A nanobody against ribosomal protein uL22

The target was large ribosomal subunit protein uL22 from Candidatus Gottesmanbacteria, possibly a single domain of it: MDYTATIKYIRTSPRKLRLVADAVRALPIERALGALLHVPQAAARPLADAISSAVANAKAKQADVSGLTFKTLEIGGGPVMKRYREVSRGQAHGYKKRMSHIRVVLTDEHKSETVTKRVT

The starting nanobody was: QVKLQESGGGLVQPGESLTLSCAVSVRTFRLFAMGWYRQAPGKQREMVASIFRFGLTYYLDSVKGRFTVSRDNTKNTVKLQMNSLKPEDTAIYYCNAVDLGSPPFPDYWGQGTQVTVSS

This is the structural model for those sequences.
Amino acid sequence: MDYTATIKYIRTSPRKLRLVADAVRALPIERALGALLHVPQAAARPLADAISSAVANAKAKQADVSGLTFKTLEIGGGPVMKRYREVSRGQAHGYKKRMSHIRVVLTDEHKSETVTKRVT
Amino acid sequence: QVKLQESGGGLVQPGESLTLSCAVSVRTFRLFAMGWYRQAPGKQREMVASIFRFGLTYYLDSVKGRFTVSRDNTKNTVKLQMNSLKPEDTAIYYCNAVDLGSPPFPDYWGQGTQVTVSS
């Protein structure tokens, strides 16, 4: 059983989010959230909320959260949000912000998922 | 222990508004994920809106643009503003809380408040 959450258009850069995601991806869900909810880093906040939403979805379907692991914890690059006044163009990186997307998939069947993928 | 108390339900006409409120008796409310669920007779309970520690919100597609969830961490409350109510919104509305500060993340449910939108 998979439990998902997606957040789009996060104003934190994909590089910063990936550093945080890589730090917690191998942890049990309980440890991952503990690490994220108690650290002051701004980059941890959207990741914490994304994982928390997948956990809440699992709880609503009466899943045992202690048995859940990350199937997916990926940071996608979103559109570059250009920040400039209407008259300024082409000046640089001080006016560009990268946006990110977070995809969380939690699973209770970590090892047996490979069997279901054979259909395609 | 953790107690949730809903209020604000009632009988209204289509197109009217209601505000549901949920008071949560905890010291660590800021670590909770909060949600509103509803259950109509003969149907499964469904998520209507949820709100997380750092402001992420989700809404059931059929209520987007009409309902707004908010939280006040100083008053330990979550509110659901329900505008443009329709008869299909008739249900018992439940407040849900998930304690994300205390693995394995116990969840808590209020007793529910009835919302009836007359046809």

The site was mostly helical, running from target E30, L33 and L37 through R45, D49, S52 and S53 to K59 and V65, with I7 on a strand. The binder's CDR2 sat over target D49, while CDR3 lay by target E30 and K59. Numbering is sequential along each chain, not an antibody scheme. Nothing was measured in a lab; every structure and outcome was computed. Each candidate was made from the best design so far, the incumbent, and compared with it.

The first candidate, F54->S in CDR2, was expected to be a much weaker binder. The ring had rested against target R45, A48 and D49, and without it no reliable pose emerged. Serine probably offered too little surface to cover that stretch of helix.

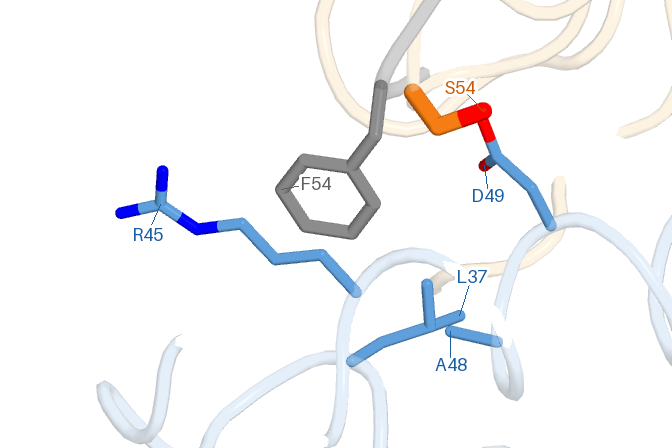
F54->S overlaid on the incumbent's pose near target L37, R45, A48 and D49, with the old side chain gray, the new one orange and target residues blue. Here and below, any dashes link polar atoms that lie close in one sampled model; only those that persist from model to model count as bonds in the text.

With F52->Y, F54->A, L56->V and L100->Y, predicted binding fell steeply. Binder F52 had covered target D49, S52, S53 and A56, L56 had met target I7 and D49, and L100 in CDR3 had touched target S52. Losing the ring at 54 could have sufficed, but the four changes were inseparable.

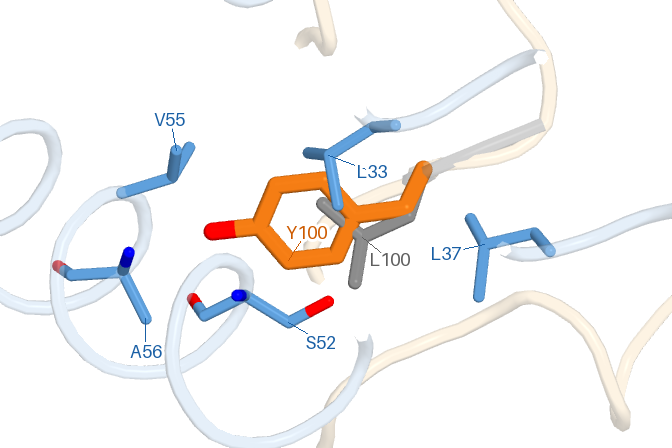
L100->Y overlaid on the incumbent's pose near target L33, L37, S52 and V55.

Pairing F52->N with F54->W also gave a far weaker expected binder. One ring on the target helix became a small polar amide and the other grew bulkier. Either could have spoiled the fit, and no dependable complex showed which.

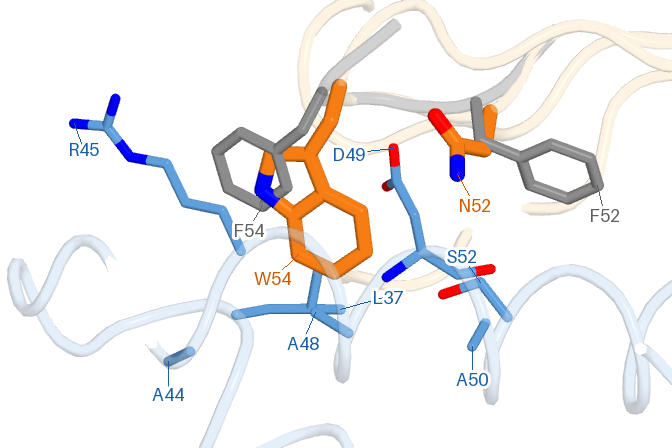
F52->N and F54->W overlaid on the incumbent's pose near target L37, R45, D49 and S52.

L56->V with F105->I was predicted to bind much more weakly. Binder F105, in CDR3, had lain against target E30, L33, V55 and V65. Both replacements stayed hydrophobic but were smaller and beta-branched, suggesting that shape mattered at one or both positions.

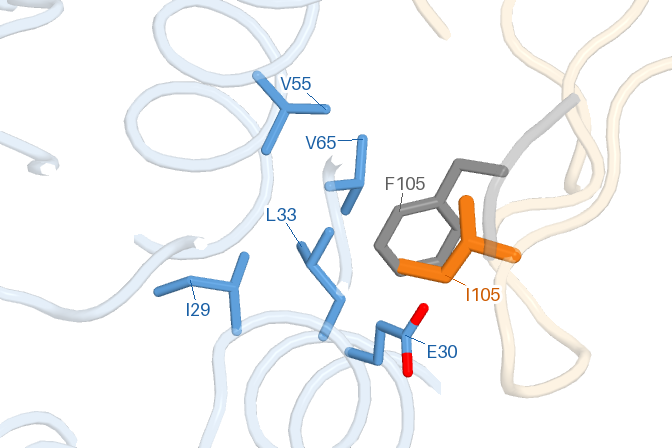
F105->I near target E30, L33, V55 and V65.

A candidate carrying F52->Y, F54->Y, P103->K and P106->W came out far weaker in prediction. The CDR2 rings gained hydroxyls, while CDR3 lost prolines that had touched target E30 and grazed target K59. The loop may have lost its shape, though the pose was too uncertain to tell.

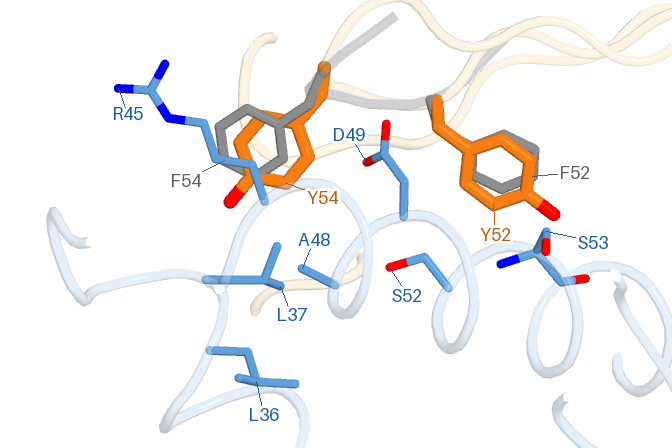
F52->Y and F54->Y overlaid on the incumbent's pose near target R45, D49, S52 and S53.

Much weaker binding was expected from F54->W, L56->K, Y58->N and P106->D. These put a charge where leucine had met target I7 and removed the tyrosine that hydrogen-bonded to the target T6 backbone. No single change could be blamed.

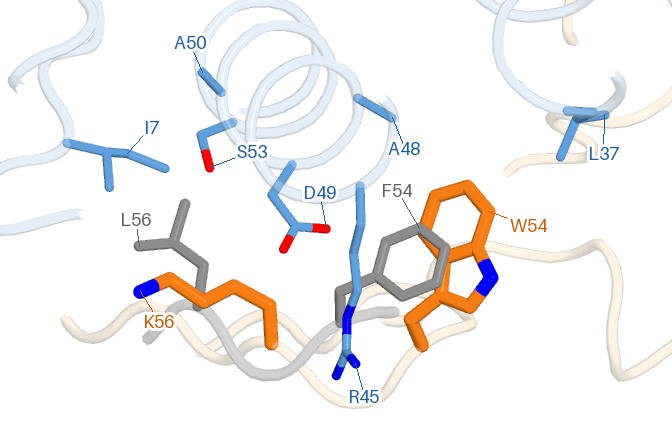
F54->W and L56->K near target I7, R45, D49 and S53.

F54->Q, G55->K, P103->K and F105->K together made a far weaker predicted binder. Lysines might seem suited to target D49 and E30, but the set removed both the F54 and F105 rings, and charge probably could not replace their packing.

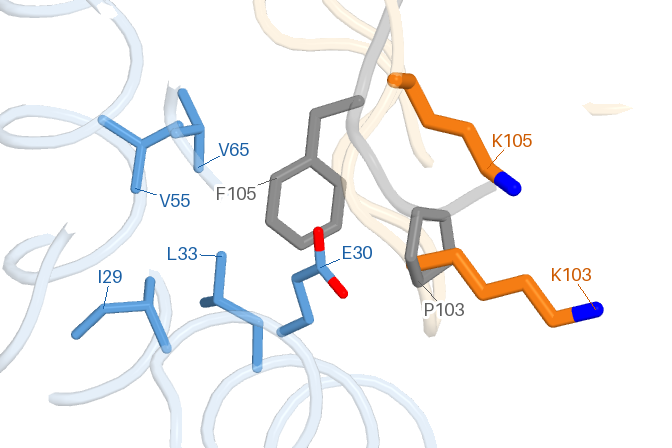
P103->K and F105->K overlaid on the incumbent's pose near target E30, L33, V55 and V65.

G55->L with P104->G was expected to be a stronger binder and became the incumbent. Position 55 kept its backbone hydrogen bond to target D49. Where proline had only brushed target E30, K59 and V65, G104 made a backbone hydrogen bond to E30, although binder P103 lost its packing there. Glycine's flexibility and free amide NH could explain the gain, but it was not tested alone.

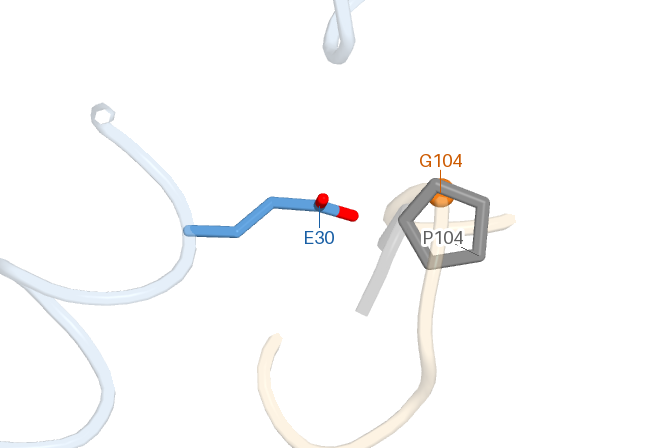
P104->G beside target E30.

F54->G and Y58->T sharply lowered the predicted strength. Threonine shortened the side chain reaching target T6 and S53, and glycine stripped position 54 bare. Given the serine result, the missing ring at 54 was a plausible cause.

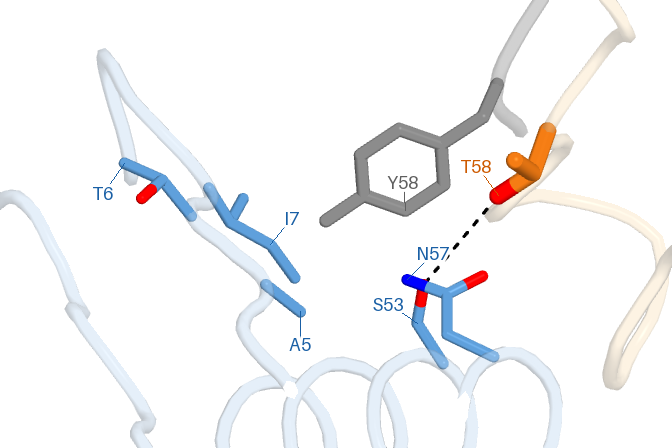
Y58->T near target T6, I7 and S53.

The candidate with F52->N and G104->R was modelled as a much weaker binder, with no settled pose. It gave up the ring over target D49 and S52 and put a long side chain where the backbone met target E30; either could have hurt.

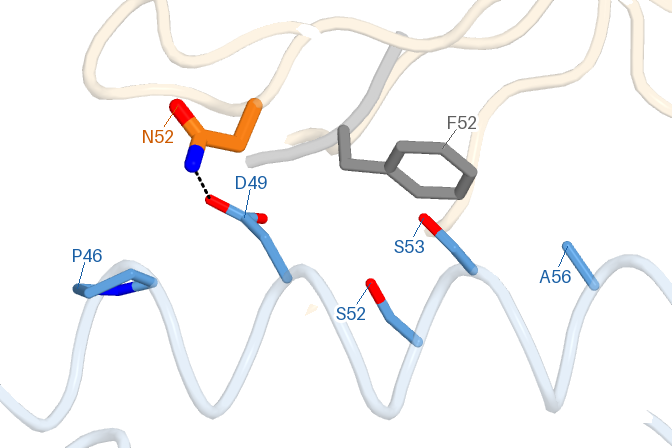
F52->N near target D49, S52, S53 and A56.

For L56->F with G104->P, the expectation was far weaker binding. Restoring proline presumably undid the hydrogen bond to target E30, while phenylalanine added bulk beside target I7. The starting design had tolerated that proline, which cast suspicion on the new ring.

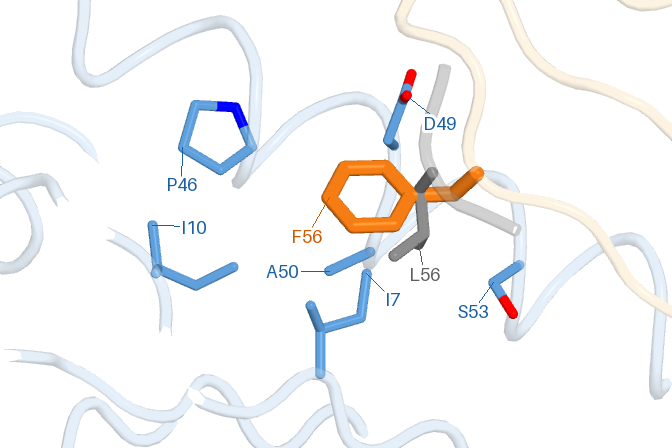
L56->F near target I7, P46, D49 and S53.

Combining L31->A, L55->E, L56->F and G104->S gave a much weaker expected binder. Binder L31, in CDR1, had leaned on target H38, and the new glutamate risked repelling target D49. With positions 56 and 104 altered too, the cause stayed unresolved.

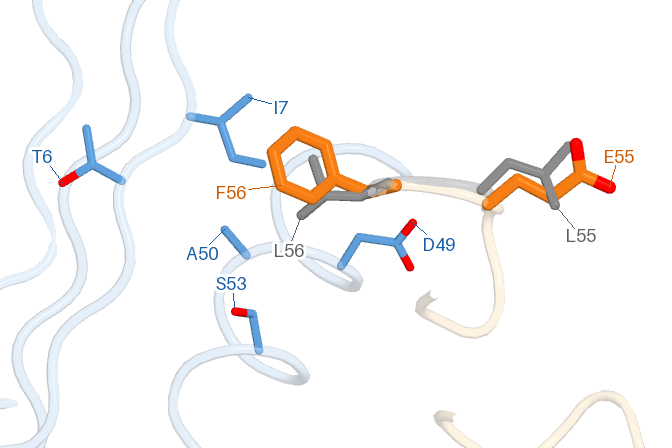
L55->E and L56->F overlaid on the incumbent's pose near target I7, D49 and S53.

Y58->V alone yielded a stronger predicted binder and was carried forward. Tyrosine had hydrogen-bonded to the target T6 backbone and packed against target S53, whereas valine only skimmed target I7 and S53. Binder F52 also lost target A56, and binder L100 lost target S52. The contacts did not explain the improvement.

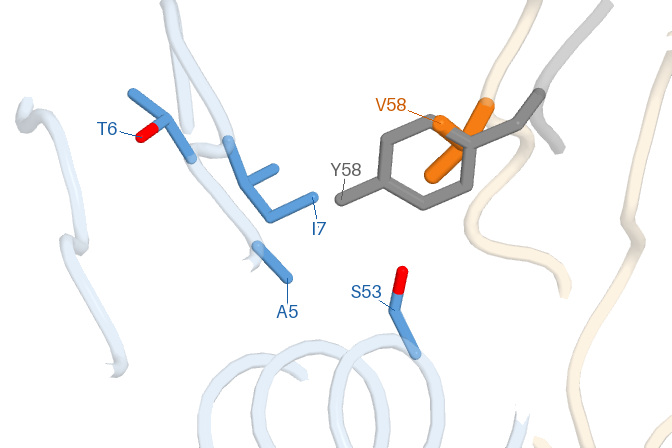
Y58->V near target T6, I7 and S53.

A33->N, R53->I, F54->Y and L55->G were together expected to strengthen binding, and all four entered the incumbent. In CDR1, N33 hydrogen-bonded to target S52, where alanine had made no steady contact. Y54 kept the ring's contacts with target L37, R45 and D49 and added A48. I53 lost arginine's packing on target L37 and backbone bond to target D49, while the restored G55 kept its own bond to D49. Binder Y37, V98 and F105 lost touch with target A60, A56 and V55, respectively. The new hydrogen bond and broader ring contact may have outweighed these losses, but no change was isolated.

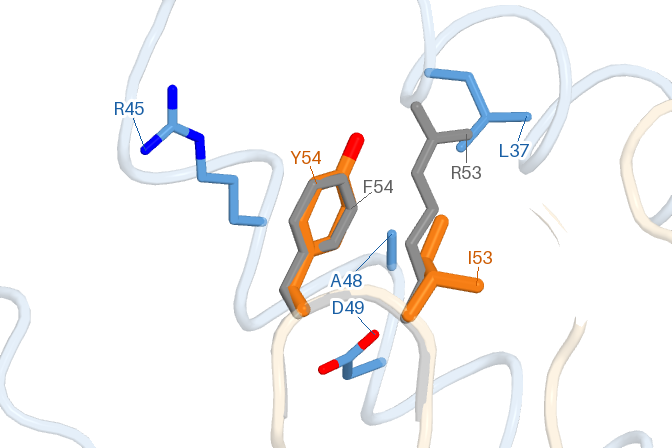
R53->I and F54->Y near target L37, R45, A48 and D49.

On its own, L56->F was predicted to be a much weaker binder. The ring retained leucine's contacts with target I7 and D49 and added P46. Binder Y37 and L100 regained target A60 and S52, but binder F52 came off target S52. The extra bulk may have shifted CDR2; added contacts did not mean a better fit.

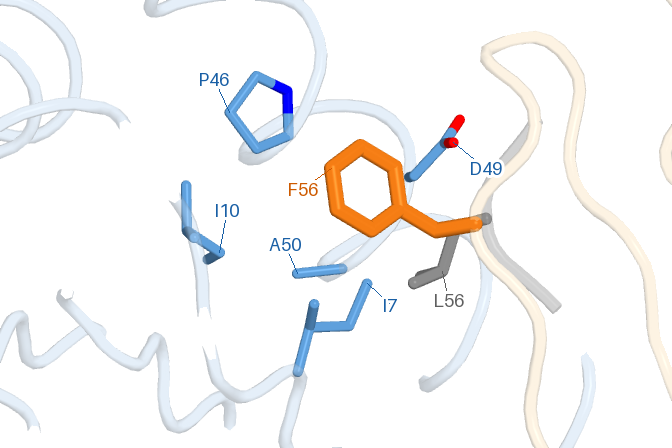
L56->F near target I7, P46 and D49.

Expected binding dropped heavily with N33->V, F52->W, Y54->D and L56->E, and no credible pose remained. Valine could not reproduce the hydrogen bond to target S52, tryptophan enlarged position 52, and two acids replaced packing residues beside target D49, probably inviting repulsion.

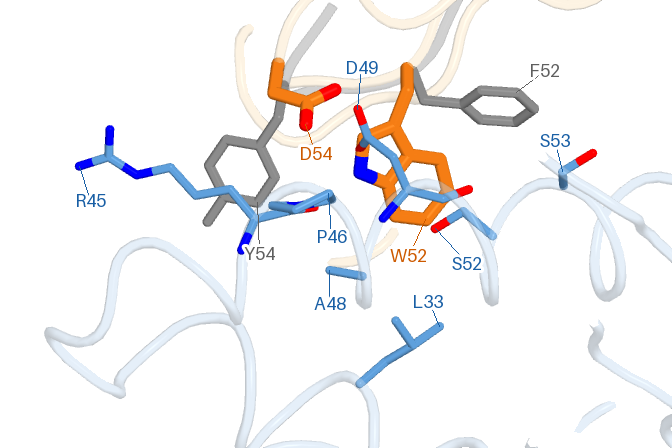
F52->W and Y54->D overlaid on the incumbent's pose near target R45, D49, S52 and S53.

P103->F left predicted binding essentially unchanged, so the incumbent stayed. The ring packed against target E30, which proline had only grazed, but covering that charged residue apparently added little.

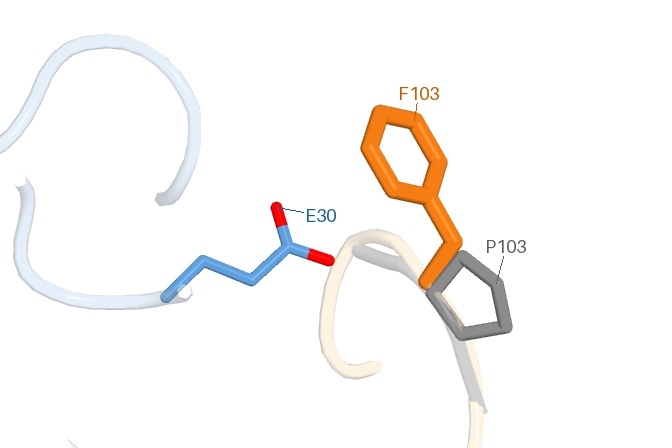
P103->F beside target E30.

The best design differed from the start by A33->N, R53->I, F54->Y, Y58->V and P104->G. It had a confidently modelled interface and was expected to be a far stronger binder.

Its sequence was: QVKLQESGGGLVQPGESLTLSCAVSVRTFRLFNMGWYRQAPGKQREMVASIFIYGLTVYLDSVKGRFTVSRDNTKNTVKLQMNSLKPEDTAIYYCNAVDLGSPGFPDYWGQGTQVTVSS

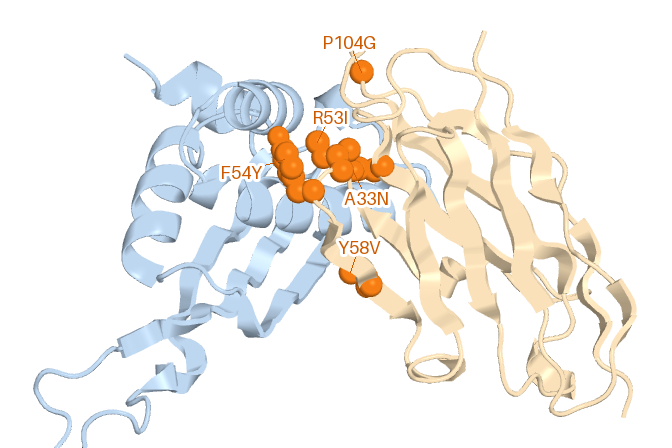
The final complex, with the target pale blue, the binder pale orange and side chains that differ from the start as orange spheres.

For this target, the predictions favor a CDR2 that grips target D49 through the backbone of binder positions 54 to 56. They favor phenylalanine or tyrosine at 54 over target L37, R45 and A48, leucine at 56 against target I7, and valine over tyrosine at 58. Binder F52 covers target D49, S52 and S53, and binder F105 covers target E30, L33 and V65; both look worth keeping, though neither was changed alone. The favored design also has binder N33 bonded to target S52, a flexible G104 whose backbone reaches target E30, and binder V98 and D107 against target K59, the aspartate forming a salt bridge. Position 55 accepts glycine or leucine, and 103 proline or phenylalanine. The clearest things to avoid are a small side chain at 54 and phenylalanine at 56, and, less certainly, acids near target D49 or charges in place of the packing residues.